# A minibinder against a DUF559 domain-containing protein

The target was a DUF559 domain-containing protein from Sphingomonadales.

Target sequence: MKKTLSLRPASERADVPNIQKKGRGWVISGSRLDAIHDMAREMRREPDEAHAALAEELAKEDLGKYKFKRYAVIGSAIVDFACQPLKLVVALDRGDAPEIERRRDASLAAVGLKVVRYDAAEVLGDPEGAGRAVLAAMKARYEELRAAARPQRSTYSRSGARPQRSHSPRSRG

Starting binder: SAALIRHFRDKLDQLTFTFNDPKDAVVEYVPSPEEAARQIAALDKELDRKFAEAMAEFRRLKQ

Predicted starting complex, target first:
């Protein structure tokens, strides 16, 4: 006998009780956060080819404090590359889960991160070009944040650039 | 394989999005604060179980 776990789409749950889920106030449980970090570790251990190729190109650059973290956990999301000082996420689009990718992008944008998306096949076909595109996106983002006069720290886990240090980010999905 | 890993990463996101989607709210019923807290806790525990099931399946298939 086969048993399949499935979740109904939100539109198919119209007949459930009206319980305000308080999703905006939910704190991700420790067990779910542990699972997400385990998954991120697996992704770092066995990256797909496009991710590995771009990671190699970015590693050639001396990015200083703007270094990208590979398979970063942000809230409940695991993204290909994140540069926290620039509030910038690089996502490789593989085309196989577009609805999930769209919602992940929305959740990141809601917390002030900019998502730049590159086609994974194009990255793999021209990794040096993808690396240059990412560097250009970093420069554009730097200028964008500078023009706004508000550092990225006030958007996620830290208030503005006052002398007080902010704590670790609060993660939620 | 990287594809298998990515599939389960997306599955964890799908579970999260399903349980956090505000469009699931039906507006006809407002529980007391205590009842709301119990219902939220129950939904939260269900999501924990589904995450654990997904990870168990992932680890089994990874072998």
């Amino acid at each position: 006998m086969k048993k399949t776990l499935s979740l109904r789409p939100a539109s198919e749950r119209a007949d459930v009780p009206n319980i305000q889920k308080k999703g905006r106030g939910w704190v991700i449980s420790g067990s779910r956060l542990d699972a997400i970090h385990d998954m991120a570790r697996e992704m770092r251990r066995e990256p797909d080819e496009a991710h590995a190729a771009l990671a190699e190109e970015l590693a050639k650059e001396d990015l200083g404090k703007y270094k990208f973290k590979r398979y970063a956990v942000i809230g409940s999301a695991i993204v290909d590359f994140a540069c926290q000082p620039l509030k910038l996420v690089v996502a490789l689009d593989r085309g196989d889960a577009p609805e999930i990718e769209r919602r992940r992008d929305a959740s990141l944008a809601a917390v002030g991160l900019k998502v730049v998306r590159y086609d994974a096949a194009e990255v793999l076909g021209d990794p040096e070009g993808a690396g240059r595109a990412v560097l250009a996106a970093m420069k554009a983002r730097y200028e964008e944040l500078r023009a706004a006069a508000r550092p990225q720290r006030s958007t996620y886990s830290r208030s503005g650039a006052r002398p007080q240090r902010s704590h670790s980010p609060r993660s939620r999905g | 394989s990287a594809a298998l890993i990515r599939h389960f990463r997306d599955k964890l996101d799908q579970l999260t999005f399903t349980f956090n989607d505000p469009k699931d709210a039906v507006v006809e019923y407002v529980p007391s604060p205590e009842e709301a807290a119990r219902q939220i806790a129950a939904l939260d525990k269900e999501l924990d179980r589904k995450f654990a099931e997904a990870m168990a399946e992932f680890r089994r298939l990874k072998q």

Every structure and outcome described here was computed, and none was measured in an experiment.

## The polar contacts and the far end of helix 1

The first mutant, D21I, removed a helix 1 aspartate that formed a salt bridge with target R103. It scored level with the starting design, which remained the template. The pose shifted and the isoleucine rested against target W26, so a hydrophobic contact may have compensated for the lost ion pair.

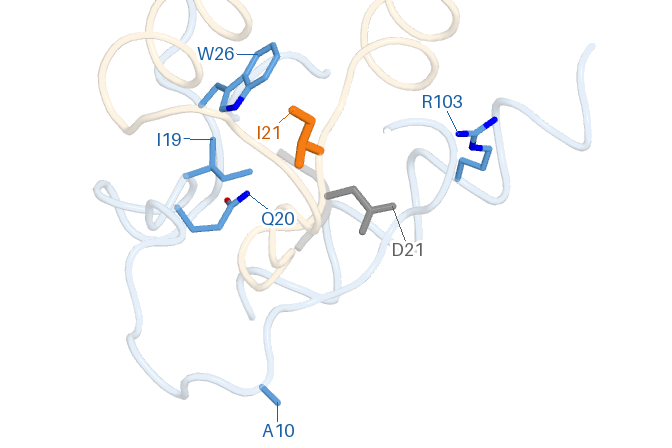
D21I, with the old side chain in gray, the new one in orange and target residues, including I19, W26 and R103, in blue. Here and below, any dashes link polar atoms that lie close in one sampled model; the text follows the consensus of the predictions, so the two can differ.

D13T+D48R changed both helices. Binder D13 had paired with target R104, while binder D48 had paired with target R32 and hydrogen-bonded to S29. Predicted affinity fell steeply, and no reliable pose emerged. Removing two acids and placing an arginine opposite an arginine probably spoiled the charge match, though neither mutation was tested alone.

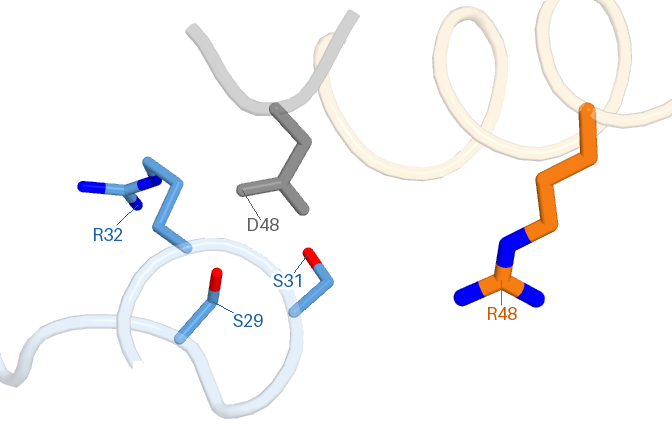
D48R overlaid on the earlier pose, beside target S29, S31 and R32.

V27A trimmed a residue late in helix 1 that had no stable contact with the target. The modelled interface improved, and this mutant became the template. The pose shifted, but the alanine had no stable partner either, so the contacts did not explain the gain.

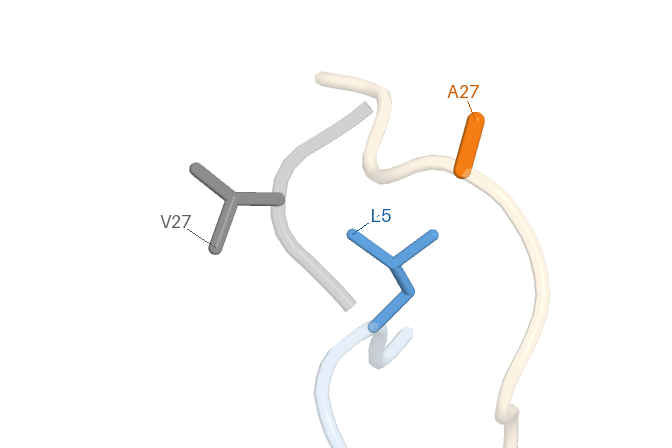
V27A near target L5, with the old binder overlaid on the new pose.

## The surface around target M39 and the flanking positions

Binder I5 lay against target E42, M43 and E46 before the mutation I5H. This mutant scored far below the template. Histidine kept those neighbors and reached target M39, but in the shifted pose binder F8 and R9 both lost M39, and R9 also left target R104. The polar ring seemed to disturb the packing around it.

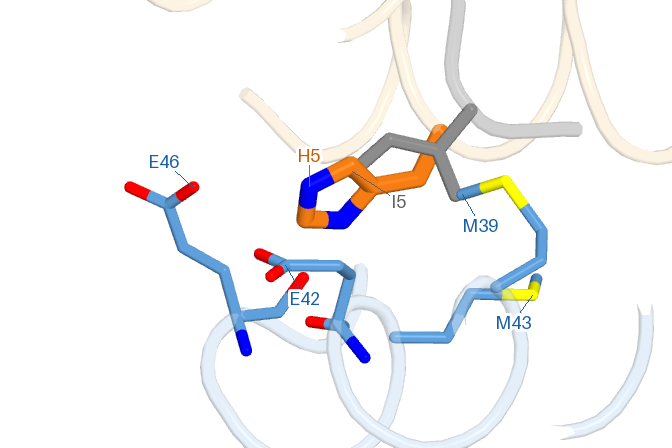
I5H among target M39, E42, M43 and E46.

D10M+F58Y replaced an aspartate that paired with target R104 and touched I100, near the acidic D96 and E101, along with a phenylalanine lying on target M39 and E42. Predicted affinity fell. The methionine met target D96 and A97, and the tyrosine added a hydrogen bond to E42. Besides losing the R104 pair, the binder moved, breaking the contacts of its R6, F8 and R9 with target D48, M39 and the I78 backbone, respectively. Those losses plausibly outweighed the gains.

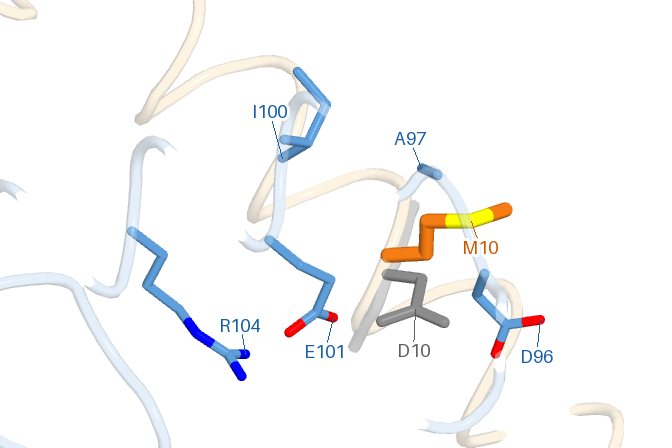
D10M beside target D96, A97, I100, E101 and R104.

Neither position changed in A27W+P33N had a persistent target partner. The modelled interface was about as good as before, and the template stayed. The asparagine, in helix 2, reached target P17, while the tryptophan found no lasting contact. Position 27 therefore did not appear to require a small side chain.

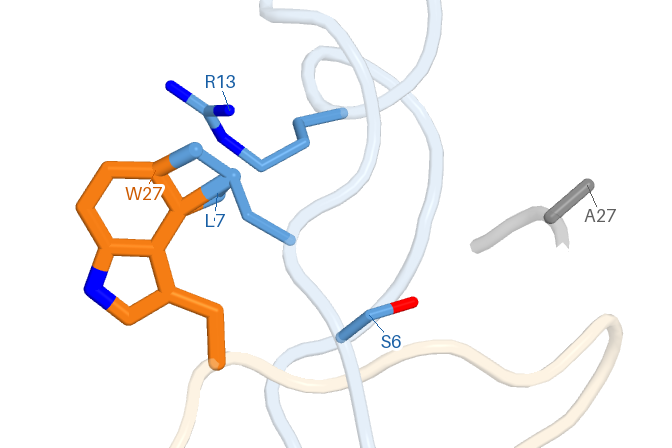
A27W near target S6, L7 and R13, with the old binder overlaid on the new pose.

In R9Q+V26S, the outgoing arginine had lain against target M39, M43, I78 and R104 and hydrogen-bonded to the I78 backbone, whereas the valine had no regular partner. The pair was predicted to be severely damaging. Glutamine kept M43, I78 and the hydrogen bond but lost the other two neighbors, serine stayed free, and binder D10 slipped off target I100. Arginine's reach may have mattered despite the positive charges nearby, although V26S could have contributed.

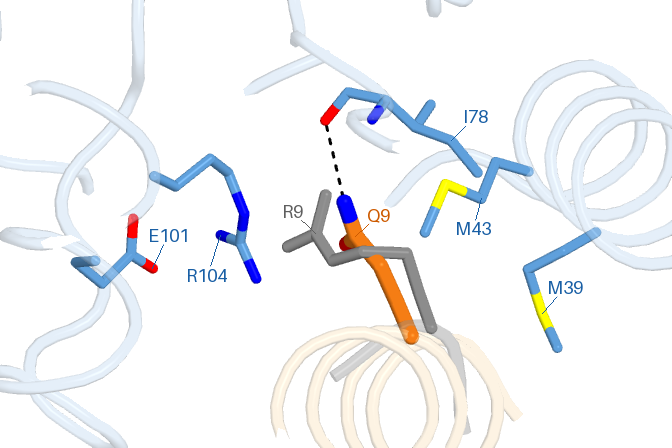
R9Q with target M39, M43, I78 and R104.

F8L exchanged the aromatic ring resting on target M39 for a smaller, branched side chain. Predicted affinity dropped sharply, and the binder could not be placed with confidence. Methionine packs well against aromatic faces, and leucine's hydrophobicity was apparently no substitute.

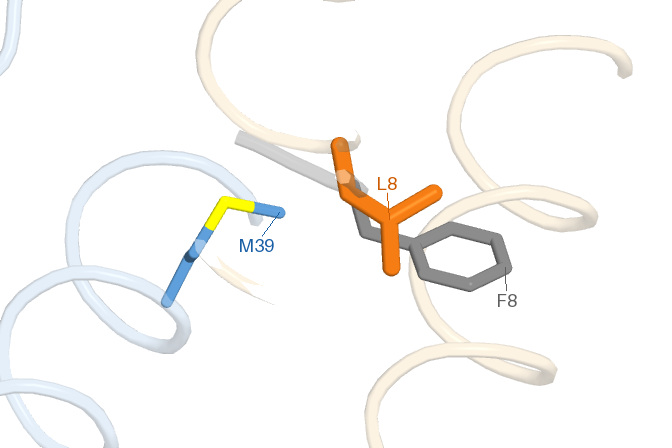
F8L next to target M39.

## Around target W26 and R32

The mutation N20F took away a hydrogen bond to target W26. The modelled interface deteriorated. Phenylalanine only grazed target L5, G25 and R103, and although binder F19 picked up L5, binder D21 and I40 lost target R103 and I19, respectively. The ring probably found no pocket to repay the lost polar contact.

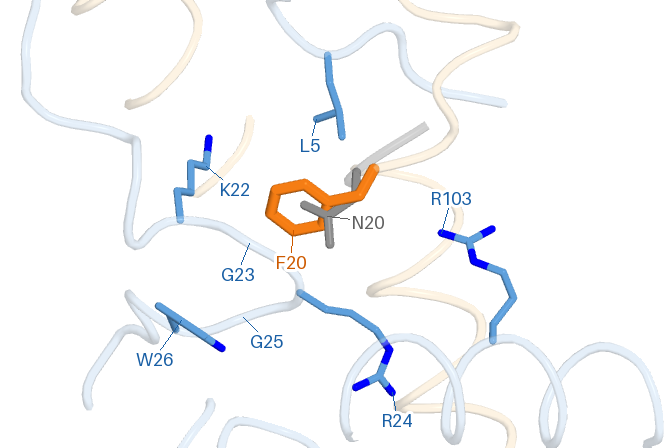
N20F with target L5, G25, W26 and R103.

On helix 2, F51Q replaced a ring that sat against target R32 and I36. It scored far below the template and gave no dependable pose. A flexible amide was presumably a poor cover for the nonpolar surface formed by the isoleucine and the arginine's stem.

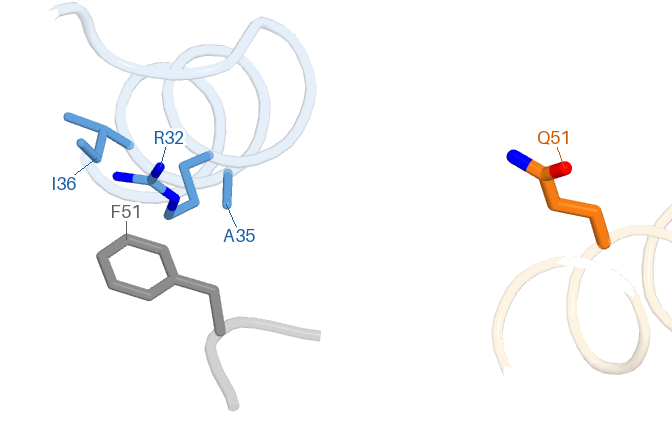
F51Q overlaid on the earlier pose, beside target R32, A35 and I36.

K23F altered a lysine with no settled target contact. Predicted affinity was essentially unchanged, and the mutation was not kept. The ring reached target W26, and binder D44 gained a backbone-mediated hydrogen bond with target R32. As with D21I, extra hydrophobic contact at W26 brought no net benefit.

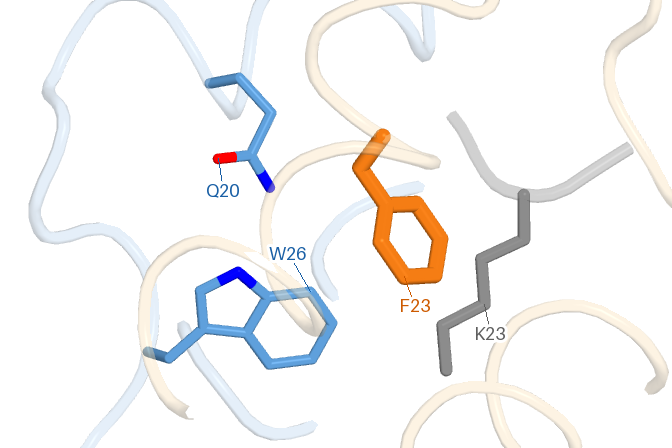
K23F near target Q20 and W26, with the old binder overlaid on the new pose.

## The acidic patch around target D48

R6P+Q39M removed an arginine that bridged target D48 and D96 while lying against R94, plus a glutamine with no consistent partner. The modelled interface deteriorated badly, leaving no trustworthy pose. Proline was the likelier cause, since it cannot form those salt bridges and tends to break helices, but its effect was not isolated.

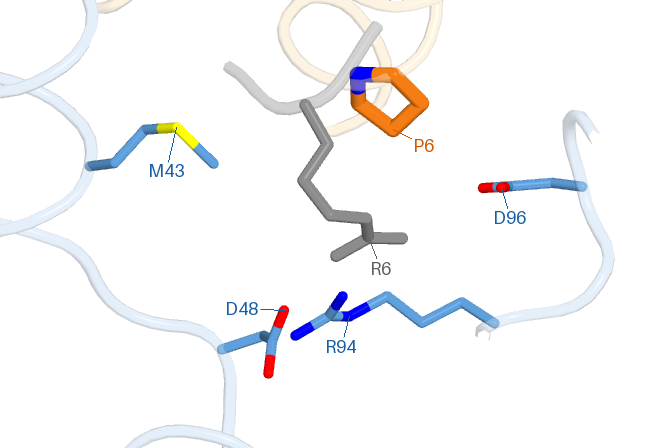
R6P overlaid on the earlier pose, among target M43, D48, R94 and D96.

Before A2R+D24Y, binder A2 touched target D48 and binder D24 had no stable contact. The pair was predicted to be tolerated, with no gain to carry forward. Arginine stretched along target E46, P47 and D48 and hydrogen-bonded to the P47 backbone, while tyrosine remained unengaged. Contacts so near the binder's terminus may have been too exposed to add much.

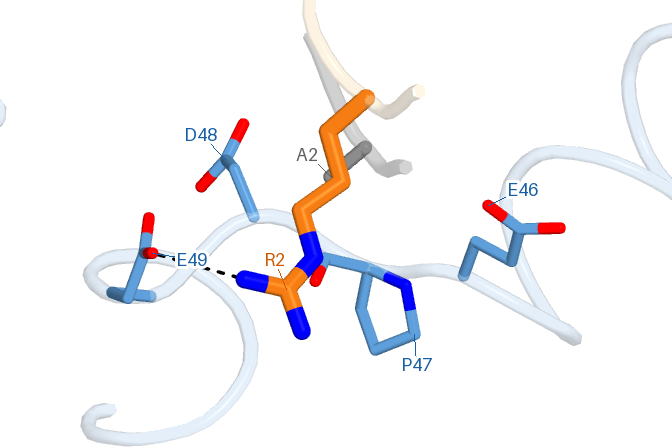
A2R alongside target E46, P47, D48 and E49.

## Packing along the two helices

L47V shortened a helix 2 side chain that leaned on target R32. Predicted affinity declined. Valine still touched R32 in a shifted pose, so the contacts offered no clear explanation, though its shorter reach or lower helix propensity could have been responsible.

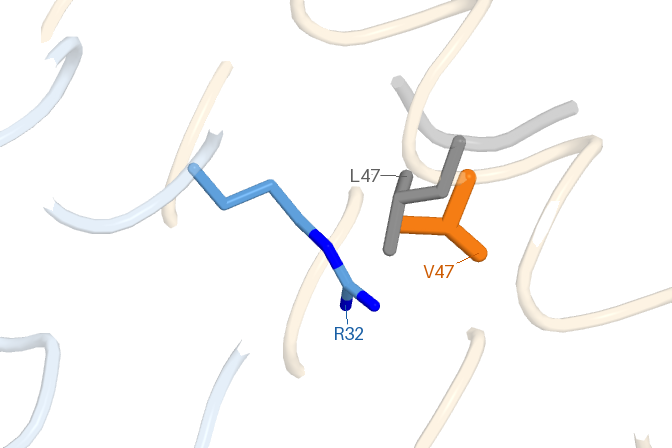
L47V beside target R32.

F19L changed a ring that only brushed target W26. The mutant scored on a par with the template, which was retained. Leucine settled against target I19 and binder F17 reached target R24, suggesting an edge that could rearrange at little cost.

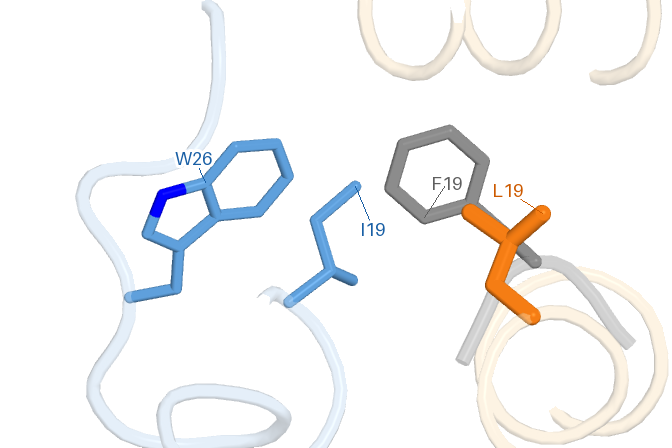
F19L with target I19 and W26.

I5L+N20D revisited the isoleucine on target E42, M43 and E46 and the asparagine bonded to target W26. The combination was predicted to be damaging. Leucine lost E46, aspartate only skimmed target K21, R24 and W26, and binder R9 left target M39. Either mutation could have been responsible, as both positions had already proved sensitive.

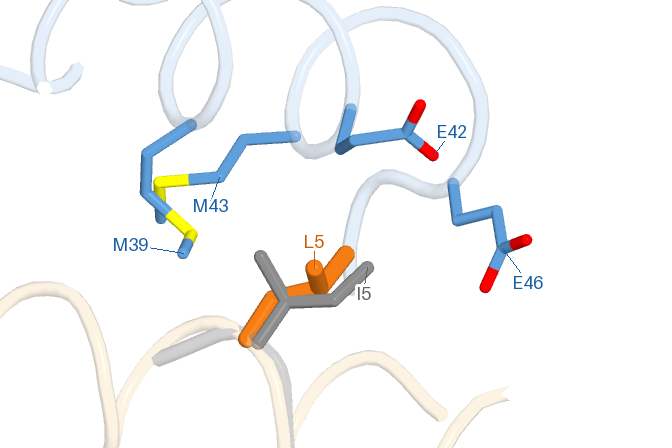
I5L among target M39, E42, M43 and E46.

## The target helix bearing I100 and R103

F17Q+E28K replaced a ring lying across target I100, R103 and R104 and a glutamate with no fixed partner. Predicted affinity rose greatly, and this mutant became the template. Glutamine held target R103 through packing and a backbone-mediated hydrogen bond, and the main chain of binder K28 bonded to that of target A10. In the new pose, binder L12 reached target I36 and binder D13 hydrogen-bonded to target S76, while binder R9 and I40 lost target M39 and I19, respectively. This reseating may have produced the gain, but neither mutation could be credited alone.

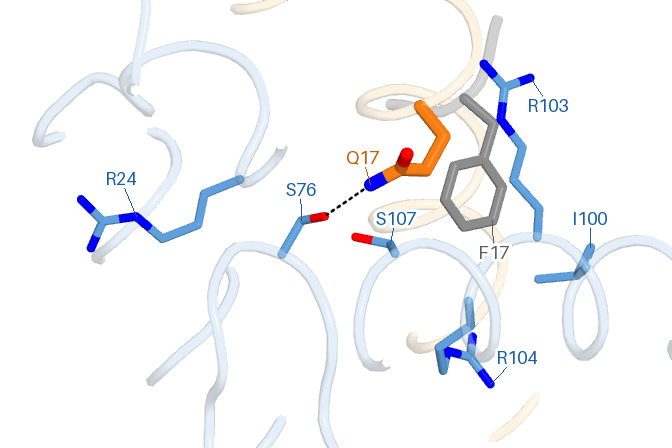
F17Q with target S76, I100, R103 and R104.

Q17H then changed the glutamine that lay against target R103 and bonded to it. Predicted affinity held steady, and the template kept glutamine. Histidine preserved the packing without the hydrogen bond, and binder A37 lost target P17, so neither interaction appeared essential.

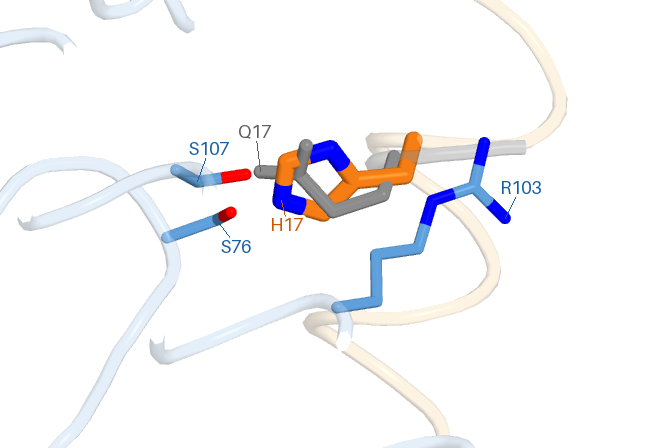
Q17H near target S76, R103 and S107.

Q14E put a charge on a side chain that touched target I100. It scored about the same as the template and was not adopted. Glutamate kept the contact, probably because its shape resembles glutamine's, while binder A37 again parted from target P17.

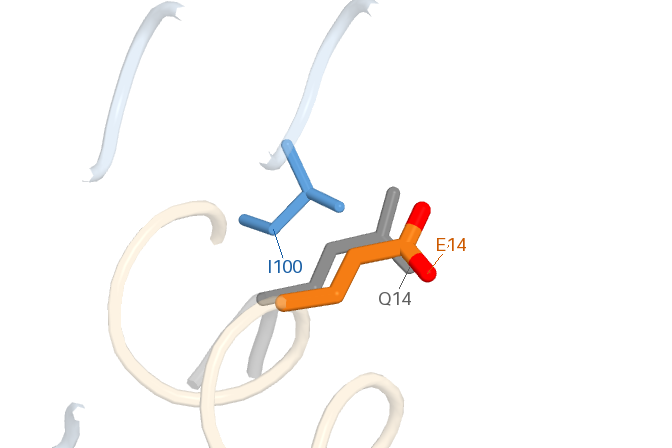
Q14E next to target I100.

## The whole interface

The best design carried V27A+F17Q+E28K and scored far above the start, with a confidently predicted interface.

Final binder: SAALIRHFRDKLDQLTQTFNDPKDAVAKYVPSPEEAARQIAALDKELDRKFAEAMAEFRRLKQ

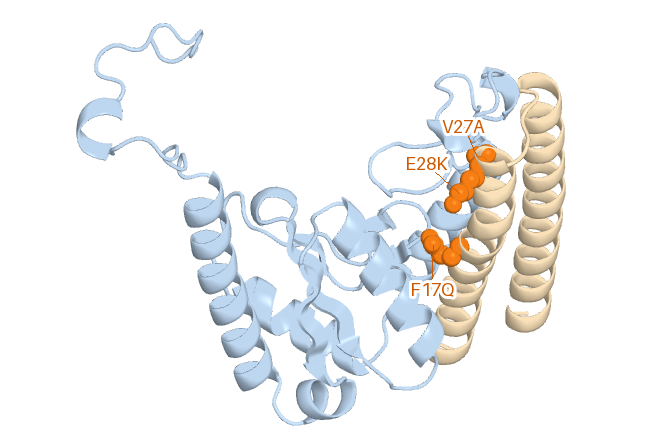
The final complex, with the target in pale blue, the binder in pale orange and the side chains that differ from the start as orange spheres.

The predictions favored a binder that covered the target helix from R32 to M43 with well-fitted nonpolar side chains. Single mutants gave the clearest evidence, supporting isoleucine at binder position 5, phenylalanine at 8 and 51, and leucine at 47. Binder L12, M55 and F58 completed that surface.

Around it, the favored designs matched the target's charges. Binder R6 faced target D48 and D96, binder D10 and D13 faced target R104, and binder D44 and D48 faced target R32, while the long binder R9 reached target I78. Support for these was less direct, coming from paired mutations or from contacts alone. Asparagine was preferred at binder position 20, and glutamine or histidine served at 17 alongside K28. Binder A27 and K28 met the target's A10 region through their main chains, which implied no particular side chain there.

The predictions argued against shrinking the core side chains or making them polar, placing proline early in helix 1, and removing or reversing the acids opposite target R32 and R104. Extra contacts at binder positions 2, 19, 21, 23 and 33 were tolerated but brought no predicted gain.